# Mutational analysis of a minibinder against C. elegans EPAC-1

Target sequence, from Caenorhabditis elegans Rap guanine nucleotide exchange factor 1 (epac-1): CGYSVMAGKAEKILEYVLETRIDALGDDISELDVFVEDFILTHDAFMPDNTVCNFLKSYYFRTPYRATRDSITDSCTEEVRCKRRVVQFVYVWCSLLRVNFFLNPVTNSFVEELFCHVIDDRKRLGGMEDILTRIGSIR

Starting 100-residue minibinder: DPFKLLRKARQYLSEGQHDRALDVLEKALSIDPDDPYVWYFMGWVYRKMGDLEKAAEHFERAVELAPDDELYLKMLARVYEELGRKEEAEKLYERARELE

This is the structural model for those sequences.
């Protein structure tokens, strides 16, 4: 029905933000992006905070399919890239909402949960140091 | 409650009701007229409406109230660029880079 269709569109929009807009920022995540700003400041009406956090968690734990021997290294790199995209998005989210991000218990507890996941993943994945630094700066 | 007012303004924005969002933000300013975040948020709304002059006015107030805030400097600089004030925008971008 209508809620199901709207949720699907919202998830596709957020996926686009992560894979295109957040990636385009590269190492300079302090740059502004109007599309990301629009989403973060207006999403509440069509994608509640808990739905955004649930999608981000799902995306954080994606493990790309292994297609060939050469893609093994690419799979590990892509796994870390998914995690980086999520943490970078949350950094921008906090930056735009400031104290209002942390006064919201849903988003505040999500940052704590995400931090724990980054610490755990650092134990088994290389290339997580920049991600750990970023999530630690949010806290 | 300013937190509730900001959430209501965001809801109106997502529904395309820019004037109602501004009305709620004006109410937030009546509670604390020196809150730079509310001025910044109003500037953002005016920019989304295409009113770059009012956007600049509100971002200028936010920068006045919090002159070392990287976000407010960059928001004002971007609006100055859109208004064709490139020299003023570059000065603000330089100030923002010094804070990074």
């Amino acid at each position: 029905c209508g809620y199901s269709v709207m949720a699907g569109k919202a998830e596709k929009i957020l996926e686009y933000v992560l894979e295109t807009r957040i990636d385009a920022l590269g190492d300079d995540i302090s740059e502004l992006d109007v599309f990301v700003e629009d989403f973060i400041l207006t999403h509440d009406a069509f994608m509640p905070d808990n739905t955004v956090c649930n999608f981000l968690k799902s995306y954080y734990f994606r493990t790309p399919y292994r297609a060939t021997r050469d893609s093994i290294t690419d799979s590990c790199t892509e796994e870390v890239r998914c995690k980086r995209r999520v943490v970078q998005f949350v950094y921008v989210w906090c930056s735009l909402l400031r104290v209002n991000f942390f006064l919201n218990p849903v988003t505040n507890s999500f940052v704590e949960e995400l931090f724990c996941h980054v610490i755990d993943d650092r134990k088994r994945l290389g290339g997580m140091e920049d991600i750990l630094t970023r999530i630690g700066s949010i806290r | 409650d300013p937190f509730k007012l900001l959430r209501k303004a965001r809801q109106y924005l997502s529904e395309g009701q820019h004037d109602r969002a501004l009305d709620v933000l004006e109410k937030a300013l009546s509670i604390d007229p020196d809150d730079p975040y509310v001025w910044y948020f109003m500037g953002w709304v005016y920019r989304k409406m295409g009113d770059l002059e009012k956007a600049a006015e509100h971002f200028e107030r936010a920068v006045e109230l919090a002159p070392d805030d990287e976000l407010y400097l960059k928001m004002l600089a971007r609006v100055y660029e859109e208004l064709g004030r490139k020299e003023e925008a570059e000065k603000l971008y330089e100030r923002a880079r010094e804070l990074e």

The site was largely helical, with target leucines L32, L41, L96 and L97 lying among charged residues such as E37, D38 and R98. The binder faced it mainly through helices 1, 3 and 5. All structures and effects on binding were computed, and none was measured in the laboratory. Each step mutated the parent sequence, meaning the best binder so far, and was compared with it.

## Step 1: L13→Q

L13→Q, in helix 1, was predicted to impair binding severely. The leucine had only grazed target T42, yet the glutamine variant could not be placed reliably on the target. So light a contact did not explain the loss, although the leucine may have supported the binder's own fold. The mutation was discarded.

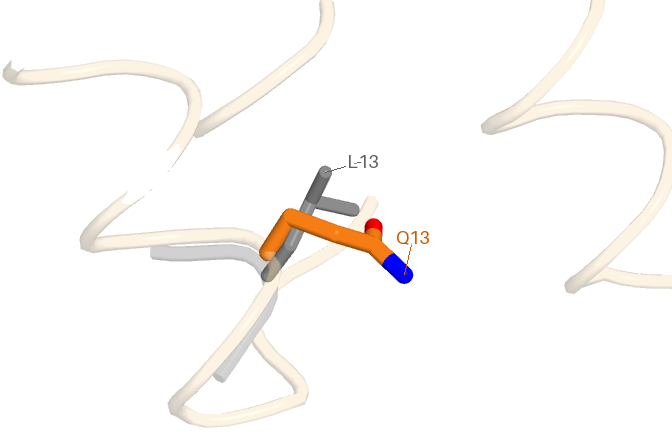
L13→Q with the old binder laid onto the new pose; close-ups show old side chains in gray, new ones in orange and any target residues in blue. These views use one predicted model apiece and draw its polar contacts as dashes; the discussion ignores those that don't recur across predictions.

## Step 2: R7→Y

With R7→Y in helix 1, the design was predicted to bind more tightly and became the parent sequence. The arginine had brushed target D44, whereas the tyrosine brushed target N100. Nearby, binder R10 gained a salt bridge to target D49, so the benefit may have been indirect.

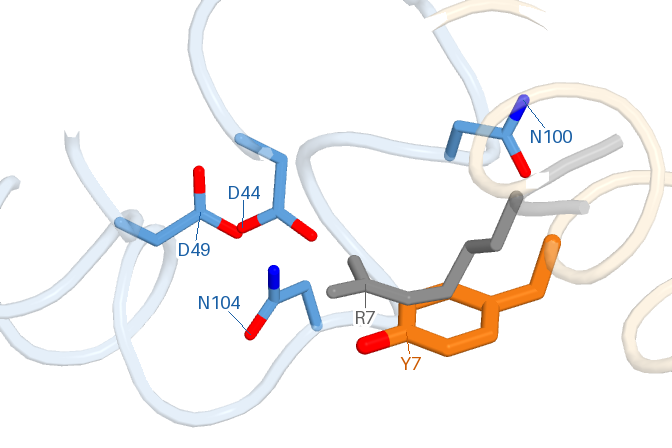
R7→Y with target D44, D49, N100 and N104.

## Step 3: Y7→R/R47→K/M75→F

Y7→R/R47→K/M75→F was predicted to impair binding greatly and was not kept. Binder R10 lost its salt bridge to target D49, and the shorter K47 in helix 3 gave up a marginal contact with target V34. In helix 5, F75 reached more target surface than methionine had. This step alone could not separate the effects.

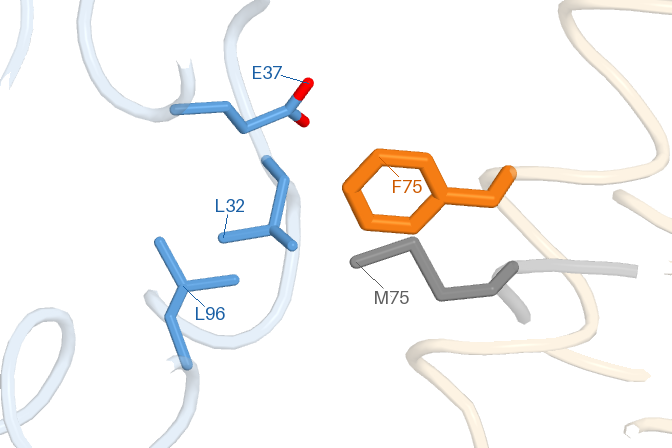
M75→F with target L32, E37 and L96.

## Step 4: M75→F

Alone, M75→F was predicted to improve binding slightly and was carried forward. Methionine had rested against target L32, while the phenyl ring also reached target E37 and L96, probably filling this partly nonpolar patch better. The loss in step 3 therefore pointed to Y7→R, R47→K or both.

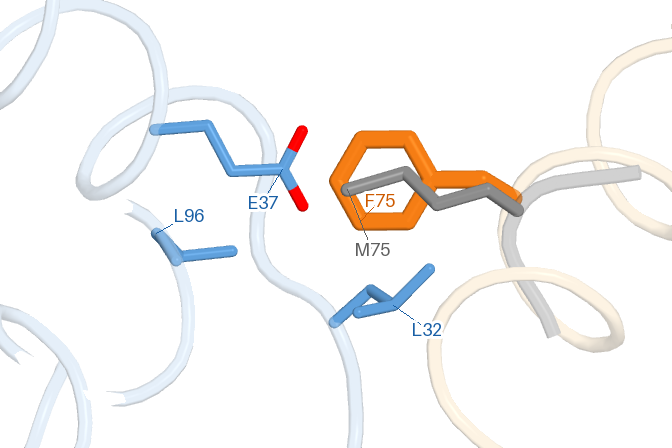
M75→F beside target L32, E37 and L96.

## Step 5: Y7→R/F75→W

The Y7→R/F75→W variant was predicted to bind far more weakly and was dropped. Its position on the target was too uncertain to assign contacts. Tryptophan may have been too bulky for the space by target L32, E37 and L96, but the loss of binder Y7 could also have contributed.

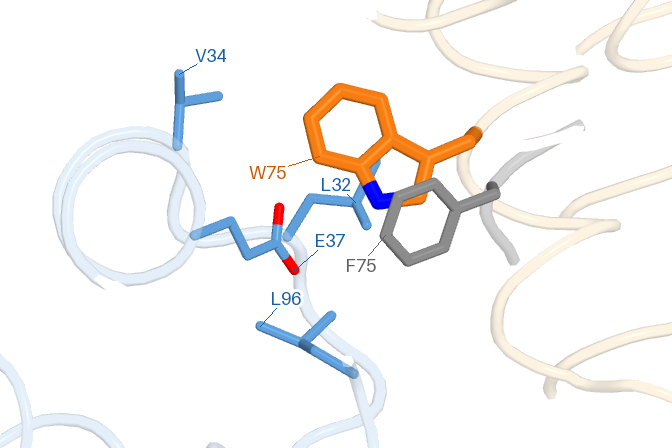
F75→W with target L32, V34, E37 and L96.

## Step 6: Y7→R/W44→Y

Y7→R/W44→Y was predicted to impair binding, leaving the parent sequence unchanged. In helix 3, W44 had covered target E37, L41, L96 and L97. The smaller tyrosine kept only L41 of these and hydrogen-bonded to target D38, while binder R7 paired with target D49. The new polar contacts apparently did not make up for the lost packing.

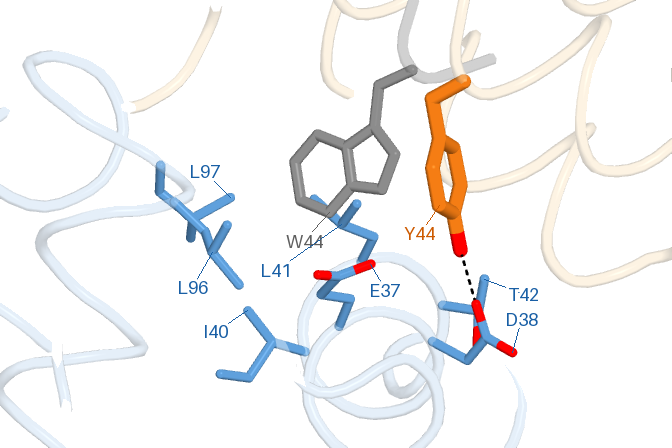
W44→Y with target E37, D38, L41, L96 and L97.

## Step 7: Y7→R/W44→F

With Y7→R/W44→F, the design was predicted to bind much more weakly and was set aside. Phenylalanine lay against target E37, D38 and L41 but likewise lost L96 and L97. This variant differed from the previous one only by a hydroxyl, suggesting that tyrosine's hydrogen bond to target D38 had limited the damage.

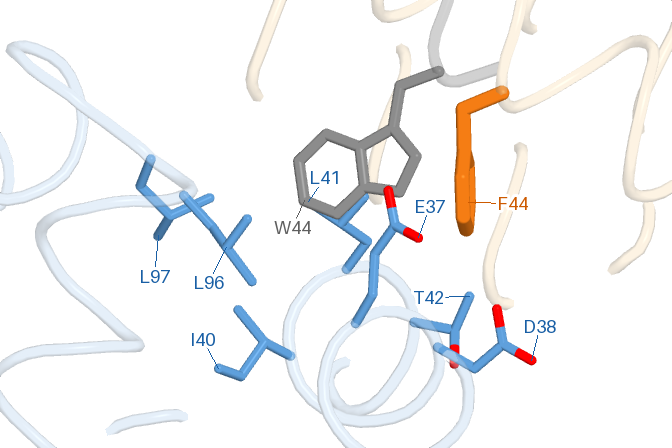
W44→F with target E37, D38, L41, L96 and L97.

## Step 8: Y7→R/Y40→W/W44→Y/K48→R

The combination Y7→R/Y40→W/W44→Y/K48→R was predicted to improve binding slightly and became the parent sequence. In helix 3, W40 replaced a hydrogen bond to the target L96 backbone with packing against target L41 and L96. Binder Y44 hydrogen-bonded to target D38, and R48 kept the lysine's salt bridge to that residue while also leaning on it. Binder R7 paired with target D44 and D49.

Relative to step 6, Y40→W and K48→R together accounted for the recovery. W40 plausibly restored nonpolar coverage lost at position 44, but neither mutation was tested alone.

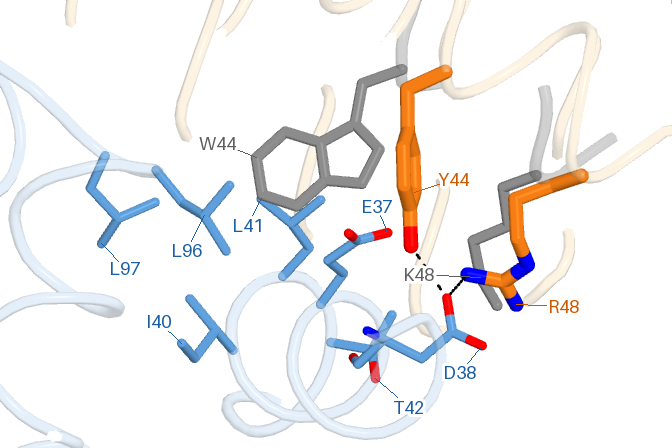
W44→Y/K48→R with target E37, D38, L41, L96 and L97.

## Step 9: L71→Q

L71→Q, in helix 5, left predicted binding about the same and was not adopted. Glutamine preserved the leucine's contact with target R98 and added target L96, while binder Y44 lost its hydrogen bond to the target D38 backbone. Position 71 appeared to tolerate a polar side chain.

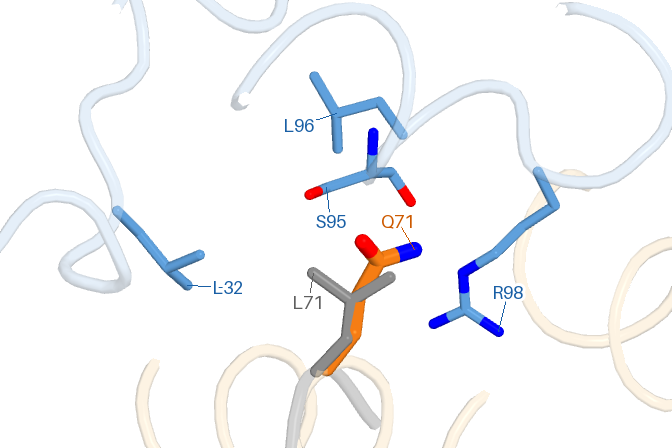
L71→Q with target L32, S95, L96 and R98.

## Step 10: Y37→W

No appreciable change in binding was predicted for Y37→W in helix 3, so tyrosine stayed. Both residues hydrogen-bonded to the target L96 backbone and lay against target L97 and R98, suggesting that either aromatic donor could serve here.

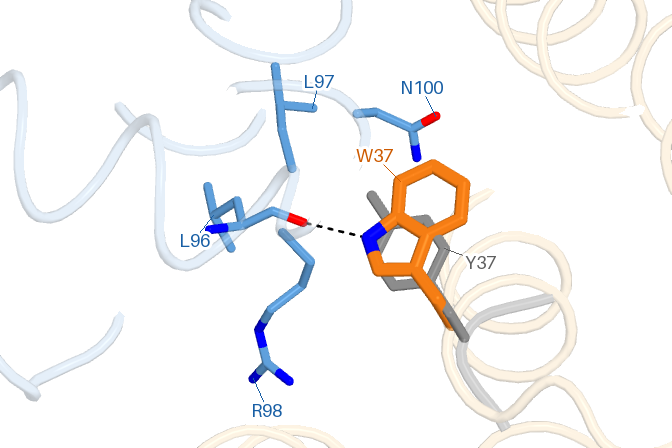
Y37→W with target L96, L97, R98 and N100.

## Step 11: E94→R/E100→K

The E94→R/E100→K variant was predicted to bind about as tightly as the parent sequence and was not retained. Position 94, in helix 6, made no persistent target contact in either form. At the binder's C terminus, K100 turned a like-charge approach to target D28 into a salt bridge. Binder Y37 and W40 lost some leucine contacts, which may have offset any gain.

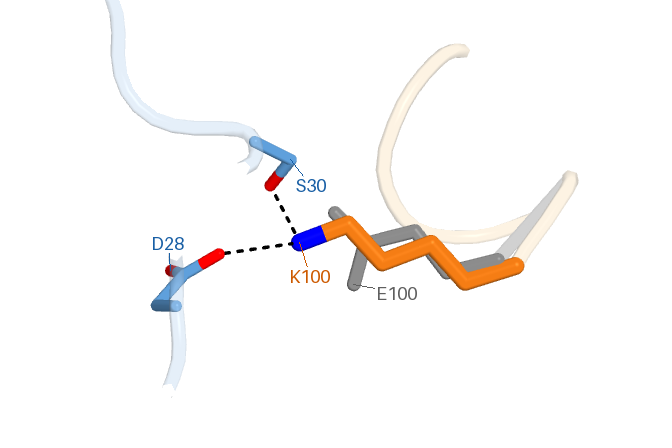
E100→K with target D28 and S30.

## Step 12: S14→G/E94→R

S14→G/E94→R was predicted to improve binding, and both mutations were carried forward. In helix 1, serine had pressed against target T42, whereas glycine only skimmed T42 and A45. Binder R10 and Q11 gained contacts with target L41 and A45, respectively, so removing the side chain may have let the helix settle closer. R94 again made no lasting target contact, but its contribution could not be excluded.

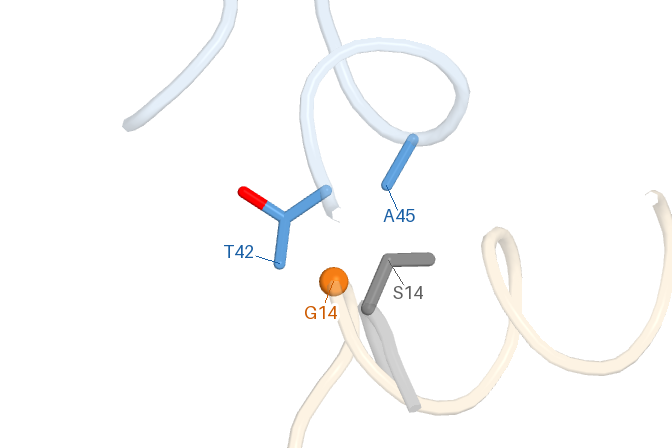
S14→G with target T42 and A45.

## Step 13: F3→T/F75→L

A design carrying F3→T/F75→L was predicted to bind more weakly and was rejected. In helix 1, F3 had covered target N100, L103 and N104, while threonine scarcely reached the first two. L75 kept target L32 but lost E37 and L96. Both mutations replaced a ring with a smaller side chain, and either could have caused the decline.

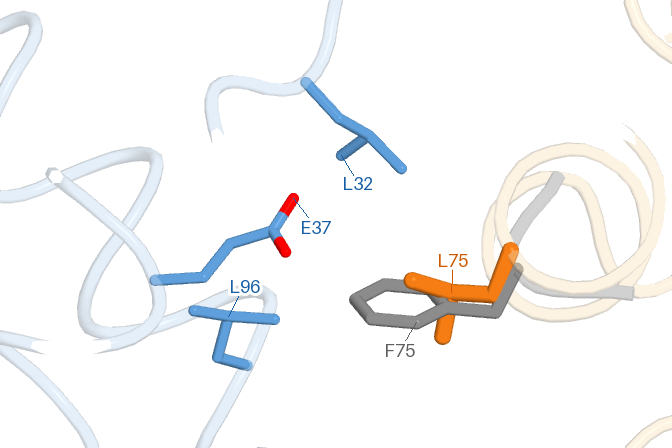
F75→L with target L32, E37 and L96.

## Step 14: L6→W/K74→I/E100→K

L6→W/K74→I/E100→K was predicted to impair binding and was not kept. In helix 1, W6 lay against target L97 and N100, where leucine had only grazed N100. In helix 5, I74 touched target S30 but lost the lysine's hydrogen bond to its backbone and the contact with target L32. Binder K100 paired with target D28 but no longer hydrogen-bonded to S30.

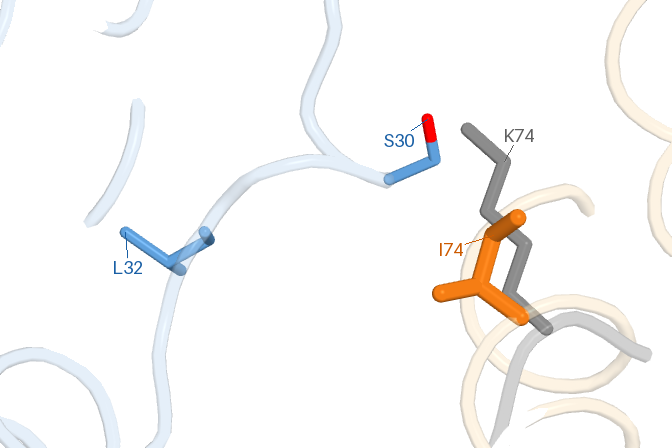
K74→I with target S30 and L32.

## Step 15: L6→W/E100→K

Predicted binding was essentially unchanged by L6→W/E100→K, and the parent sequence stood. W6 again met target L97 and N100, although binder R10 lost its contact with L97. K100 paired with target D28 while keeping the hydrogen bond to target S30. The comparison implicated K74→I in the preceding loss, probably because isoleucine's side chain could not hydrogen-bond to that target loop.

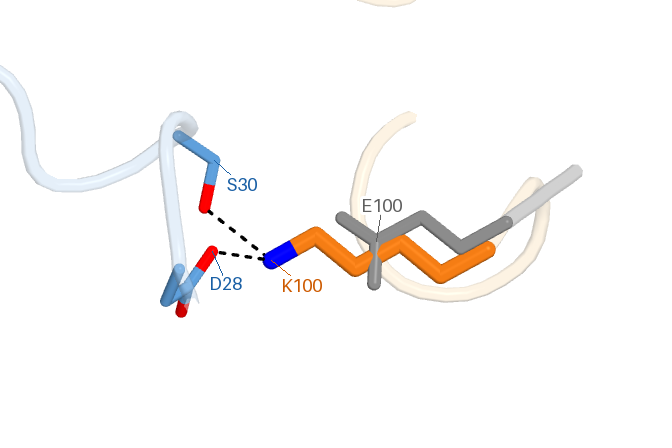
E100→K beside target D28 and S30.

## Final design: S14→G/Y40→W/W44→Y/K48→R/M75→F/E94→R

The best design came from step 12. It was predicted to bind far more tightly than the starting design, with a confidently modelled interface.

Final sequence: DPFKLLRKARQYLGEGQHDRALDVLEKALSIDPDDPYVWWFMGYVYRRMGDLEKAAEHFERAVELAPDDELYLKFLARVYEELGRKEEAEKLYRRARELE

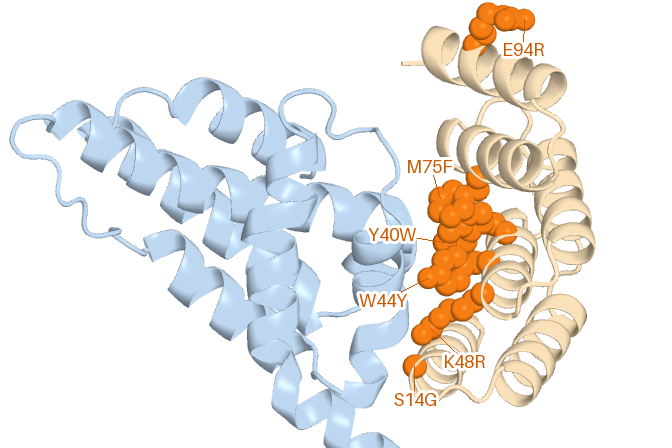
The final complex, with the target in pale blue, the binder in pale orange and side chains that differ from the start as orange spheres.

## What the target wants from a binder

The predictions favored aromatic side chains over the target's leucines: binder F3 on L103, Y37 on L96 and L97, W40 and F41 on L41, and F75 on L32 and L96. Around them, they favored complementary charges, with binder R7, R10 and R78 meeting target D49, D44 and E37, respectively, and binder D69 meeting target R98. Hydrogen-bond donors suited binder positions 44 and 74, facing target D38 and the S30 backbone. Tyrosine at 44 was favored only alongside W40 and R48, and glycine at 14 was tested only with R94.

Binder mutations L13→Q and K74→I were disfavored, as were combinations containing F44, W75, T3 with L75, or R7 with K47. An added salt bridge to target D28 brought no net predicted gain in the variants tried.